Side-chain replacements in a minibinder against a bacterial SpoIIAA-like protein

Target, the SpoIIAA-like protein: MIRKLPESTENVLGFEVDGKVTLEQELELIAMVEAALDTHGKVSVLVILDEKASWGIEAGYKDLKWAMKHVKSFHRIAVVSDRKIWEWFVAIDSPFAKMLGIGEKHFDMANLNKAWEWVRE

Starting binder, 66 residues: NRNARIVSLIGQAFRLSREVVREAGADKTAALMERLFGNDEHDENPIRDFERIKRELQRFLRELRQ

Backbone model:
């Protein structure tokens, strides 16, 4: 399940992910972000990954392909989760993202307010 | 199995992409990524798609190193 967060603005979009993301849900997320890009050119994203959050292989493939297609369109990405796997993913990916001009940072759930502050900068 | 092949190809493409950004810089790498991932002529088969992307990244690196 994916839910758009009420703290979102026109160009800083927050989402909460719970459980396994289906291809249909991934396409809905993509549509929401692309709608923001139509009016702003660049967006920042905050994503909360709940304990059971995961992507199936097909949804994950589409997410990666879409993100790389839009690599110039992202300013900052905040990943909020208490699971170590997401902290590791961000640690491995963030140097690559930074070299492409994208800030990418992991936050624990206790630091959600700091994540909002950072992703809005 | 199919999922393992997809994951392996994604990992290989990620490794090559890191080499590309190190050697070509941000602007050329971003342009390459938009071209490789934004072309709508490609098959929706993840294995064929990432096999193509891997080959294109390898070719780009060879050309940079000449």
């Amino acid at each position: 399940m994916i839910r758009k967060l009420p703290e979102s603005t026109e160009n800083v979009l927050g989402f909460e992910v719970d459980g396994k993301v289906t291809l249909e849900q991934e396409l809905e997320l993509i549509a929401m972000v692309e709608a923001a890009l139509d009016t702003h050119g660049k967006v920042s994203v905050l994503v909360i990954l709940d304990e059971k959050a995961s992507w199936g292989i097909e949804a994950g493939y589409k997410d990666l392909k879409w993100a790389m297609k839009h690599v110039k369109s992202f300013h900052r990405i905040a990943v909020v989760s208490d699971r170590k796997i997401w902290e590791w993913f961000v640690a491995i990916d963030s140097p690559f993202a930074k070299m492409l001009g994208i800030g990418e940072k992991h936050f624990d759930m206790a630091n959600l307010n700091k994540a909002w502050e950072w992703v809005r900068e | 199995n199919r999922n393992a092949r997809i994951v392996s190809l994604i990992g290989q493409a990620f490794r090559l992409s890191r080499e590309v950004v190190r050697e070509a810089g941000a602007d050329k790498t971003a342009a390459l990524m938009e071209r490789l991932f934004g072309n709508d002529e490609h098959d929706e088969n993840p294995i064929r798609d990432f096999e193509r992307i891997k080959r294109e990244l390898q070719r780009f690196l060879r050309e940079l190193r000449q």

The site lay mostly on helices of the target. One stretch, from I57 to K72, mixed the nonpolar and aromatic side chains of I57, Y61, L64 and M68 with the lysines K62, K65, K69 and K72. Another offered a hydrophobic patch made of F96, M99 and L100. The binder's first helix reached from target I57 to that patch, its second lay against target M68, L100 and the nearby lysines, and its third met target Y61.

All structures and outcomes here were computed rather than measured, with the effect of each replacement inferred from a prediction of the complex. Each variant was built on the best design so far, called the baseline, and compared with it.

Variant 1. In this binder, T29A was predicted to boost binding greatly. T29, in the binder's second helix, had rested against target L100, whereas alanine kept no steady contact with the target. Elsewhere, binder M33 gained a contact with target F96, and binder F14 lost one with target I92. Alanine suits a helix better than β-branched threonine, and its small size may have let the helix settle against the hydrophobic patch. T29A was carried forward.

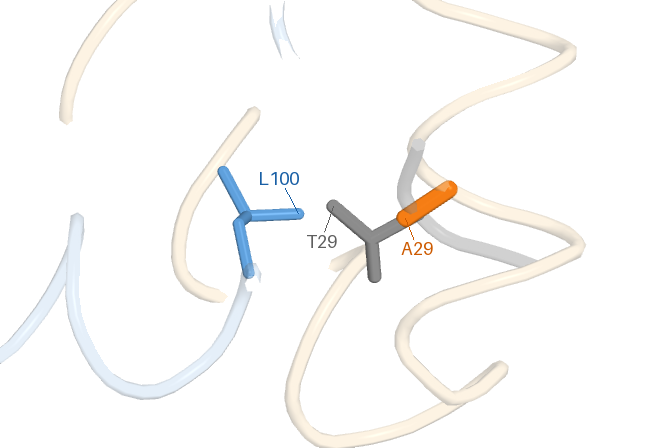
T29A beside target L100, with the old side chain in gray, the new one in orange and the target residue in blue. The close-ups each come from a single predicted structure, whose polar contacts are dashed; a bond that most other predictions lack is treated as absent in the text.

Variant 2. Under R18K and E34F together, predicted binding to the target was severely impaired. In the baseline, R18 of the first helix lay against target F96, and E34 of the second formed a salt bridge with target K72. The variant could not be placed reliably on the target, so its contacts were unknown. Trading a carboxylate for an aromatic ring beside a lysine was a plausible cost, but the two replacements could not be judged separately. Neither was kept.

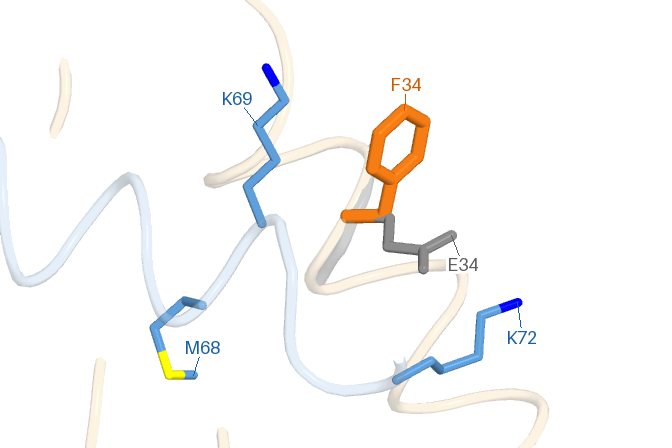
E34F, with the variant laid onto the earlier design's pose, near target M68, K69 and K72.

Variant 3. When P46M was introduced into the baseline, modelled binding declined. P46, in the binder's third helix, had sat against target Y61. Methionine kept that contact and also reached target E58, but the salt bridge from binder R2 to E58 disappeared, as did the contacts of binder N3 with target I57 and binder F37 with target K69. The longer, more flexible side chain may have disturbed the start of the first helix. Proline stayed.

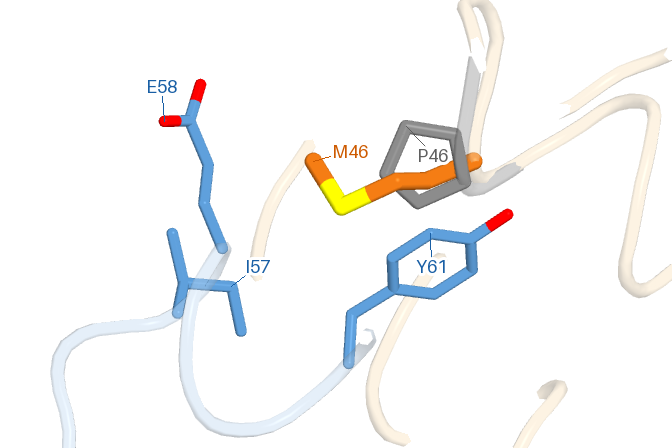
P46M with target I57, E58 and Y61.

Variant 4. Benchmarked against the baseline, the V7H variant ranked lower for predicted binding. Valine and histidine alike only grazed target I57 from the first helix. Farther along that helix, binder F14, S17 and V21 all lost contact with target F96, suggesting that the bulkier, more polar ring shifted how the helix lay. The baseline was unchanged.

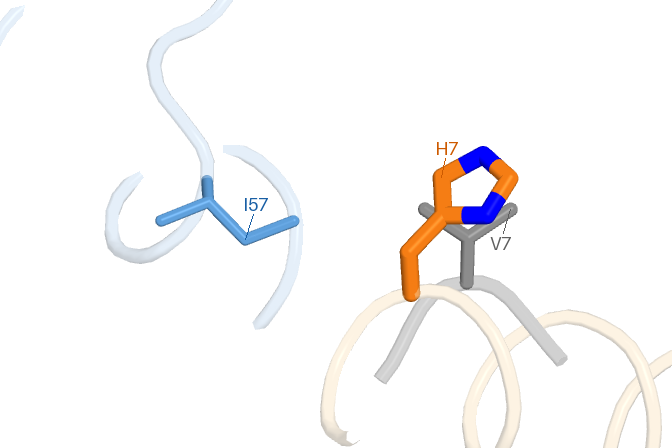
V7H beside target I57.

Variant 5. Computed binding strength for the N39E variant was far lower than for the baseline. This binder loop residue formed a backbone hydrogen bond to target K65 both before and after. However, binder D43 lost its salt bridge to target K62 and binder F37 lost touch with target K69, while binder D49 and F50 gained contacts with K65. An added negative charge might have seemed suited to a lysine-rich surface, but it appeared to rearrange an already acidic loop. N39 was retained.

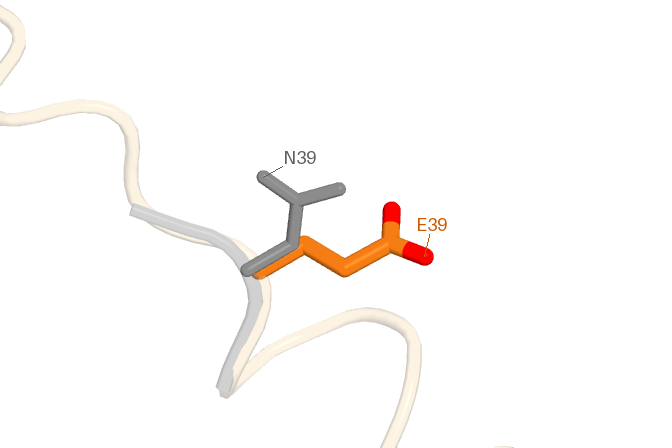
N39E, with no target residue close enough to be drawn.

Variant 6. The M33V variant was expected to bind the target much less tightly than the baseline. From the second helix, methionine had spanned target M68 and F96, linking the two parts of the site. Valine reached only M68. New contacts from binder F14 to target L64 and binder F50 to target K65 came with the loss of one from binder F37 to target K69. The short, branched side chain probably could not fill the space that methionine had occupied, and it was not kept.

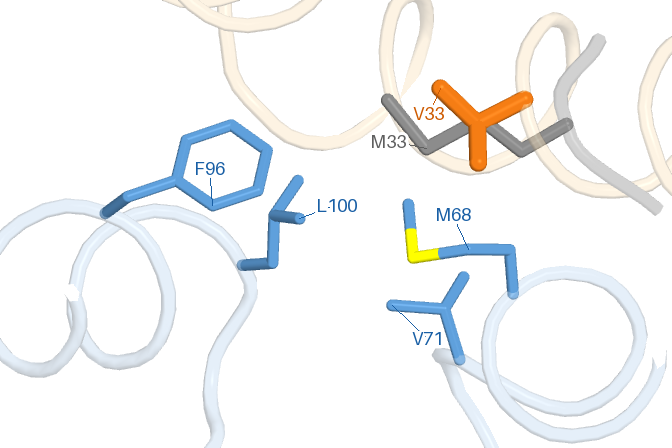
M33V among target M68, V71, F96 and L100.

Variant 7. In this binder, N3L sharply reduced predicted binding. Leucine lay against target I57 from the start of the first helix, as asparagine had. Binder I6, though, lost target I57 and binder V21 lost target F96, while binder F14 picked up target L64 and M68. Pairing two nonpolar side chains therefore brought no net benefit, perhaps because the helix shifted along the site. Asparagine stayed.

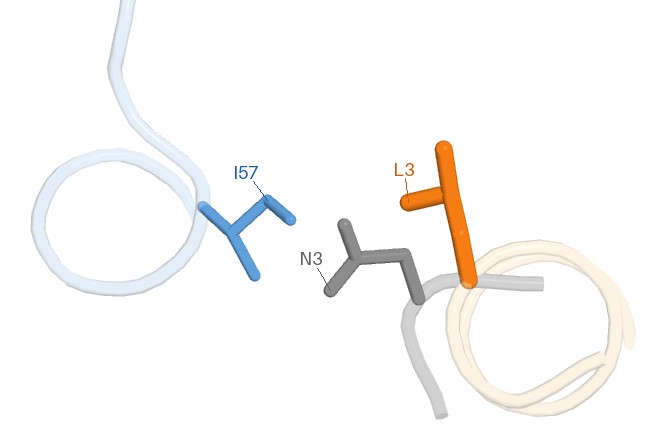
N3L beside target I57.

Variant 8. Modelled binding under S17V was impaired. S17, in the first helix, had touched target F96, but valine made no lasting contact with the target. Binder F14, V21 and M33 also came away from F96. A small residue here may have left room for its neighbors to gather around the aromatic ring, an arrangement that a branched side chain could upset. The replacement was dropped.

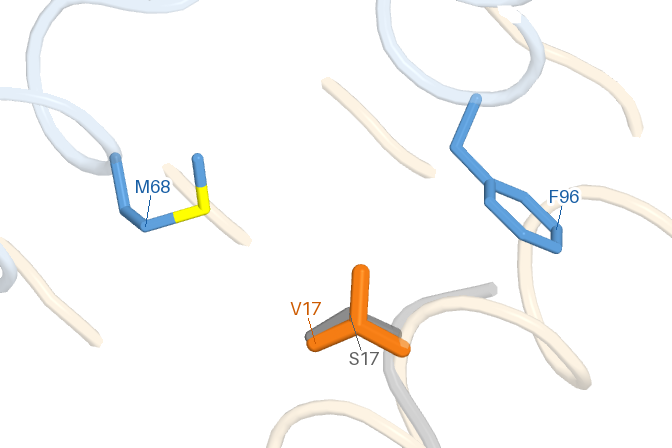
S17V with target M68 and F96.

Variant 9. When V7I was introduced into the baseline, predicted binding held about steady. The extra carbon turned a glancing approach to target I57 into a full contact, and no other contacts changed. The position tolerated a slightly larger aliphatic side chain, but the added packing appeared to be worth little. The baseline kept valine.

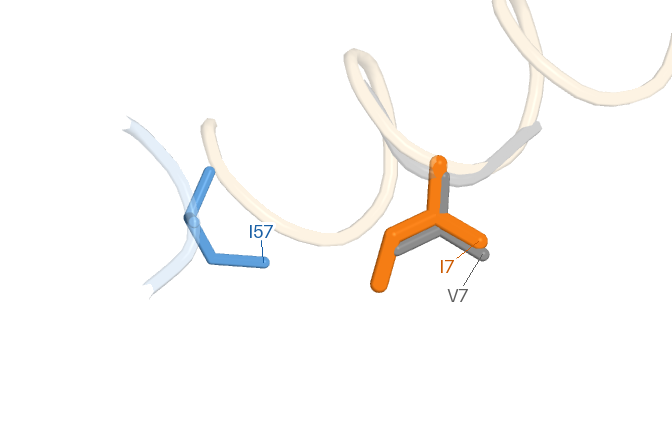
V7I beside target I57.

Variant 10. Set against the baseline, the E34D variant ranked far lower for computed binding. Binder E34 had lain along target K72 and formed a salt bridge with it, whereas aspartate merely brushed target K69. The charge was the same and the side chain one methylene shorter, which suggested that reach mattered: the carboxylate had to extend far enough to meet K72. Glutamate was retained.

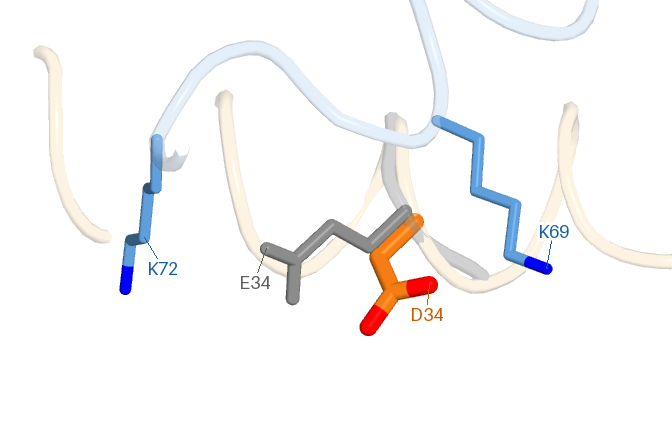
E34D with target K69 and K72.

Variant 11. Predicted binding strength for the N39L variant fell well below that of the baseline. The binder loop kept its backbone hydrogen bond to target K65 and nothing changed elsewhere, so the contacts did not explain the large drop. Since glutamate had also fared poorly here, the loop may have depended on asparagine's readiness to adopt backbone angles that most residues disfavor. N39 again stayed.

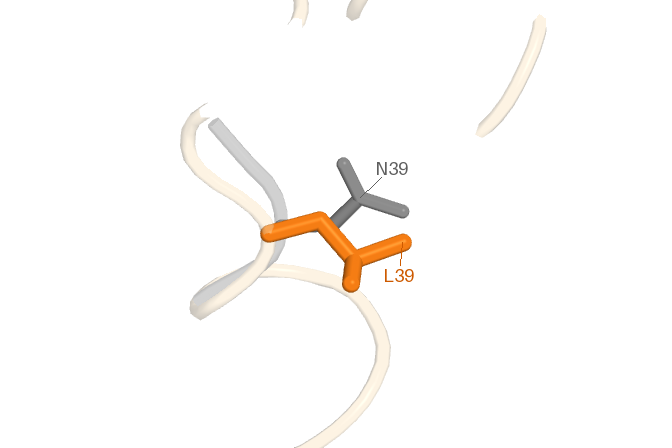
N39L, with no target residue near enough to be drawn.

Variant 12. The N3I variant was modelled as binding much less tightly than the baseline. Isoleucine only skimmed target I57, against which asparagine had rested, and binder S17 lost its contact with target F96. Both nonpolar replacements at this position had now done badly, whether or not they held on to I57. A small polar side chain may have better suited the first turn of the helix, where backbone amides lack their usual partners. N3I was not kept.

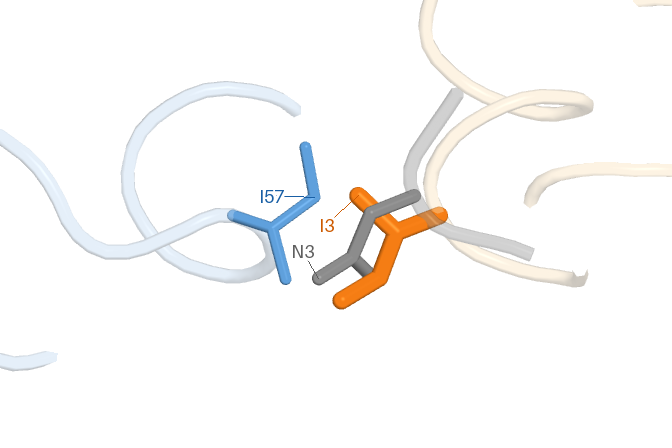
N3I beside target I57.

Variant 13. In this binder, M33A was predicted to reduce binding drastically. Methionine had contacted target M68 and F96, and with alanine no dependable arrangement of the complex emerged. Together with the valine result, this suggested that the interface relied on a long nonpolar side chain at this point in the second helix. M33 remained.

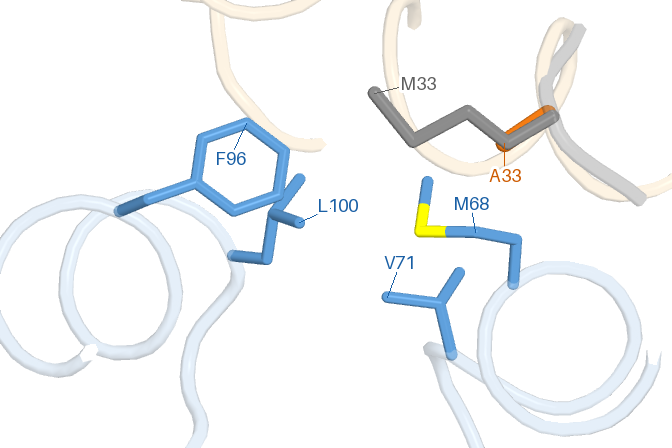
M33A among target M68, V71, F96 and L100.

Variant 14. Under F14V and F37Y together, computed binding was improved. In the first helix, F14 had lain against target D93 and F96, while valine met target L64 and M68 instead. In the second, tyrosine kept phenylalanine's contacts with target K65, M68 and K69. Target Y61 gained a contact with binder I10 and a backbone hydrogen bond with binder D43, and target F96 lost binder S17 and M33. Valine plausibly suited its nonpolar neighbors and tyrosine its lysines, but this comparison alone could not divide the credit. Both were carried forward.

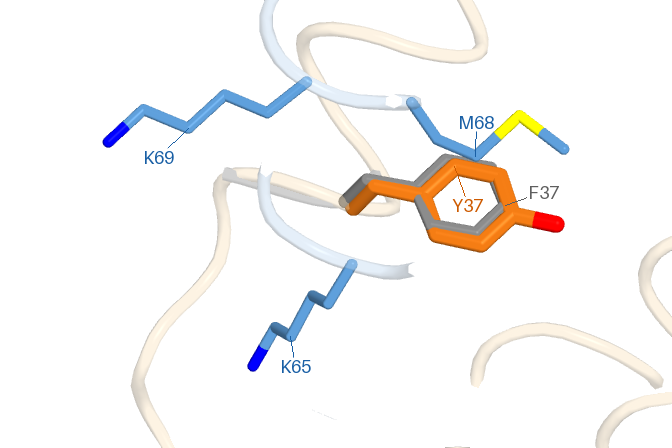
F37Y with target K65, M68 and K69.

Variant 15. When Y37F was introduced into the new baseline, predicted binding declined. This reversal removed only the hydroxyl and left binder V14 in place. The ring still touched target K65, M68 and K69, but the backbone hydrogen bond between binder D43 and target Y61 was lost. Tyrosine thus contributed in this background, possibly because its polar tip sat more comfortably among the lysine amino groups. The separate effect of F14V remained unsettled. Y37 was retained.

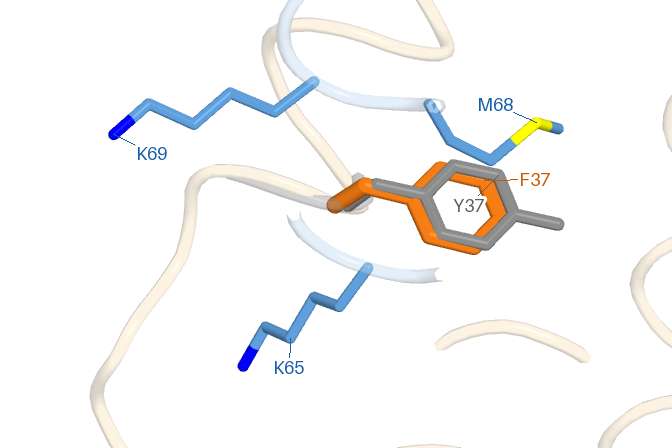
Y37F with target K65, M68 and K69.

Variant 16. Compared with the baseline, the I10M variant ranked higher for predicted binding. Both side chains reached from the first helix to target Y61 and L64, and binder D43 lost its backbone hydrogen bonds to target Y61 and K62, so the contacts gave no clear reason for the gain. Flexible, unbranched methionine may have fitted the same surface more closely. The result also cautioned against treating the bond to Y61 as essential. I10M was carried forward.

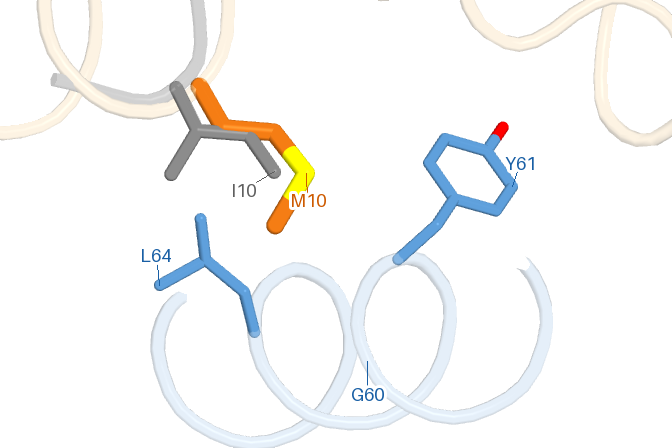
I10M with target G60, Y61 and L64.

The best design of the series was variant 16, carrying I10M, F14V, T29A and F37Y. It ranked far above the start for predicted binding, and its interface was modelled with confidence.

Final binder: NRNARIVSLMGQAVRLSREVVREAGADKAAALMERLYGNDEHDENPIRDFERIKRELQRFLRELRQ

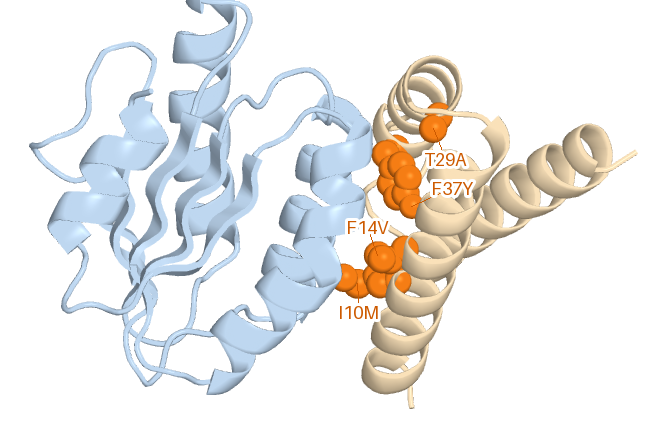
The whole final complex, with the target in pale blue, the binder in pale orange and the side chains that differ from the start as orange spheres.

Against this target, the predictions favored a nonpolar center with long, flexible side chains: binder M10 on target Y61 and L64, and binder M33 on target M68 and, in the final model, V71. Binder V14 and F50 also met target L64, and binder V21 covered target F96, M99 and L100, although these three were not assessed individually. Binder position 37 did better with tyrosine than phenylalanine, positions 17 and 29 with small residues (serine and alanine), and position 46 with proline against target Y61.

Around that center, the favored design met the target's charges with opposite ones. Binder D40, D43 and D49 formed salt bridges with target K65, binder D43 also with target K62, and binder R18 with target D93. Glutamate was preferred at binder position 34, though its bridge to target K72 was not among the final contacts. The predictions argued against shortening binder M33 or E34, putting valine at 17 or histidine at 7, making N3 nonpolar, or exchanging the loop's N39 for glutamate or leucine.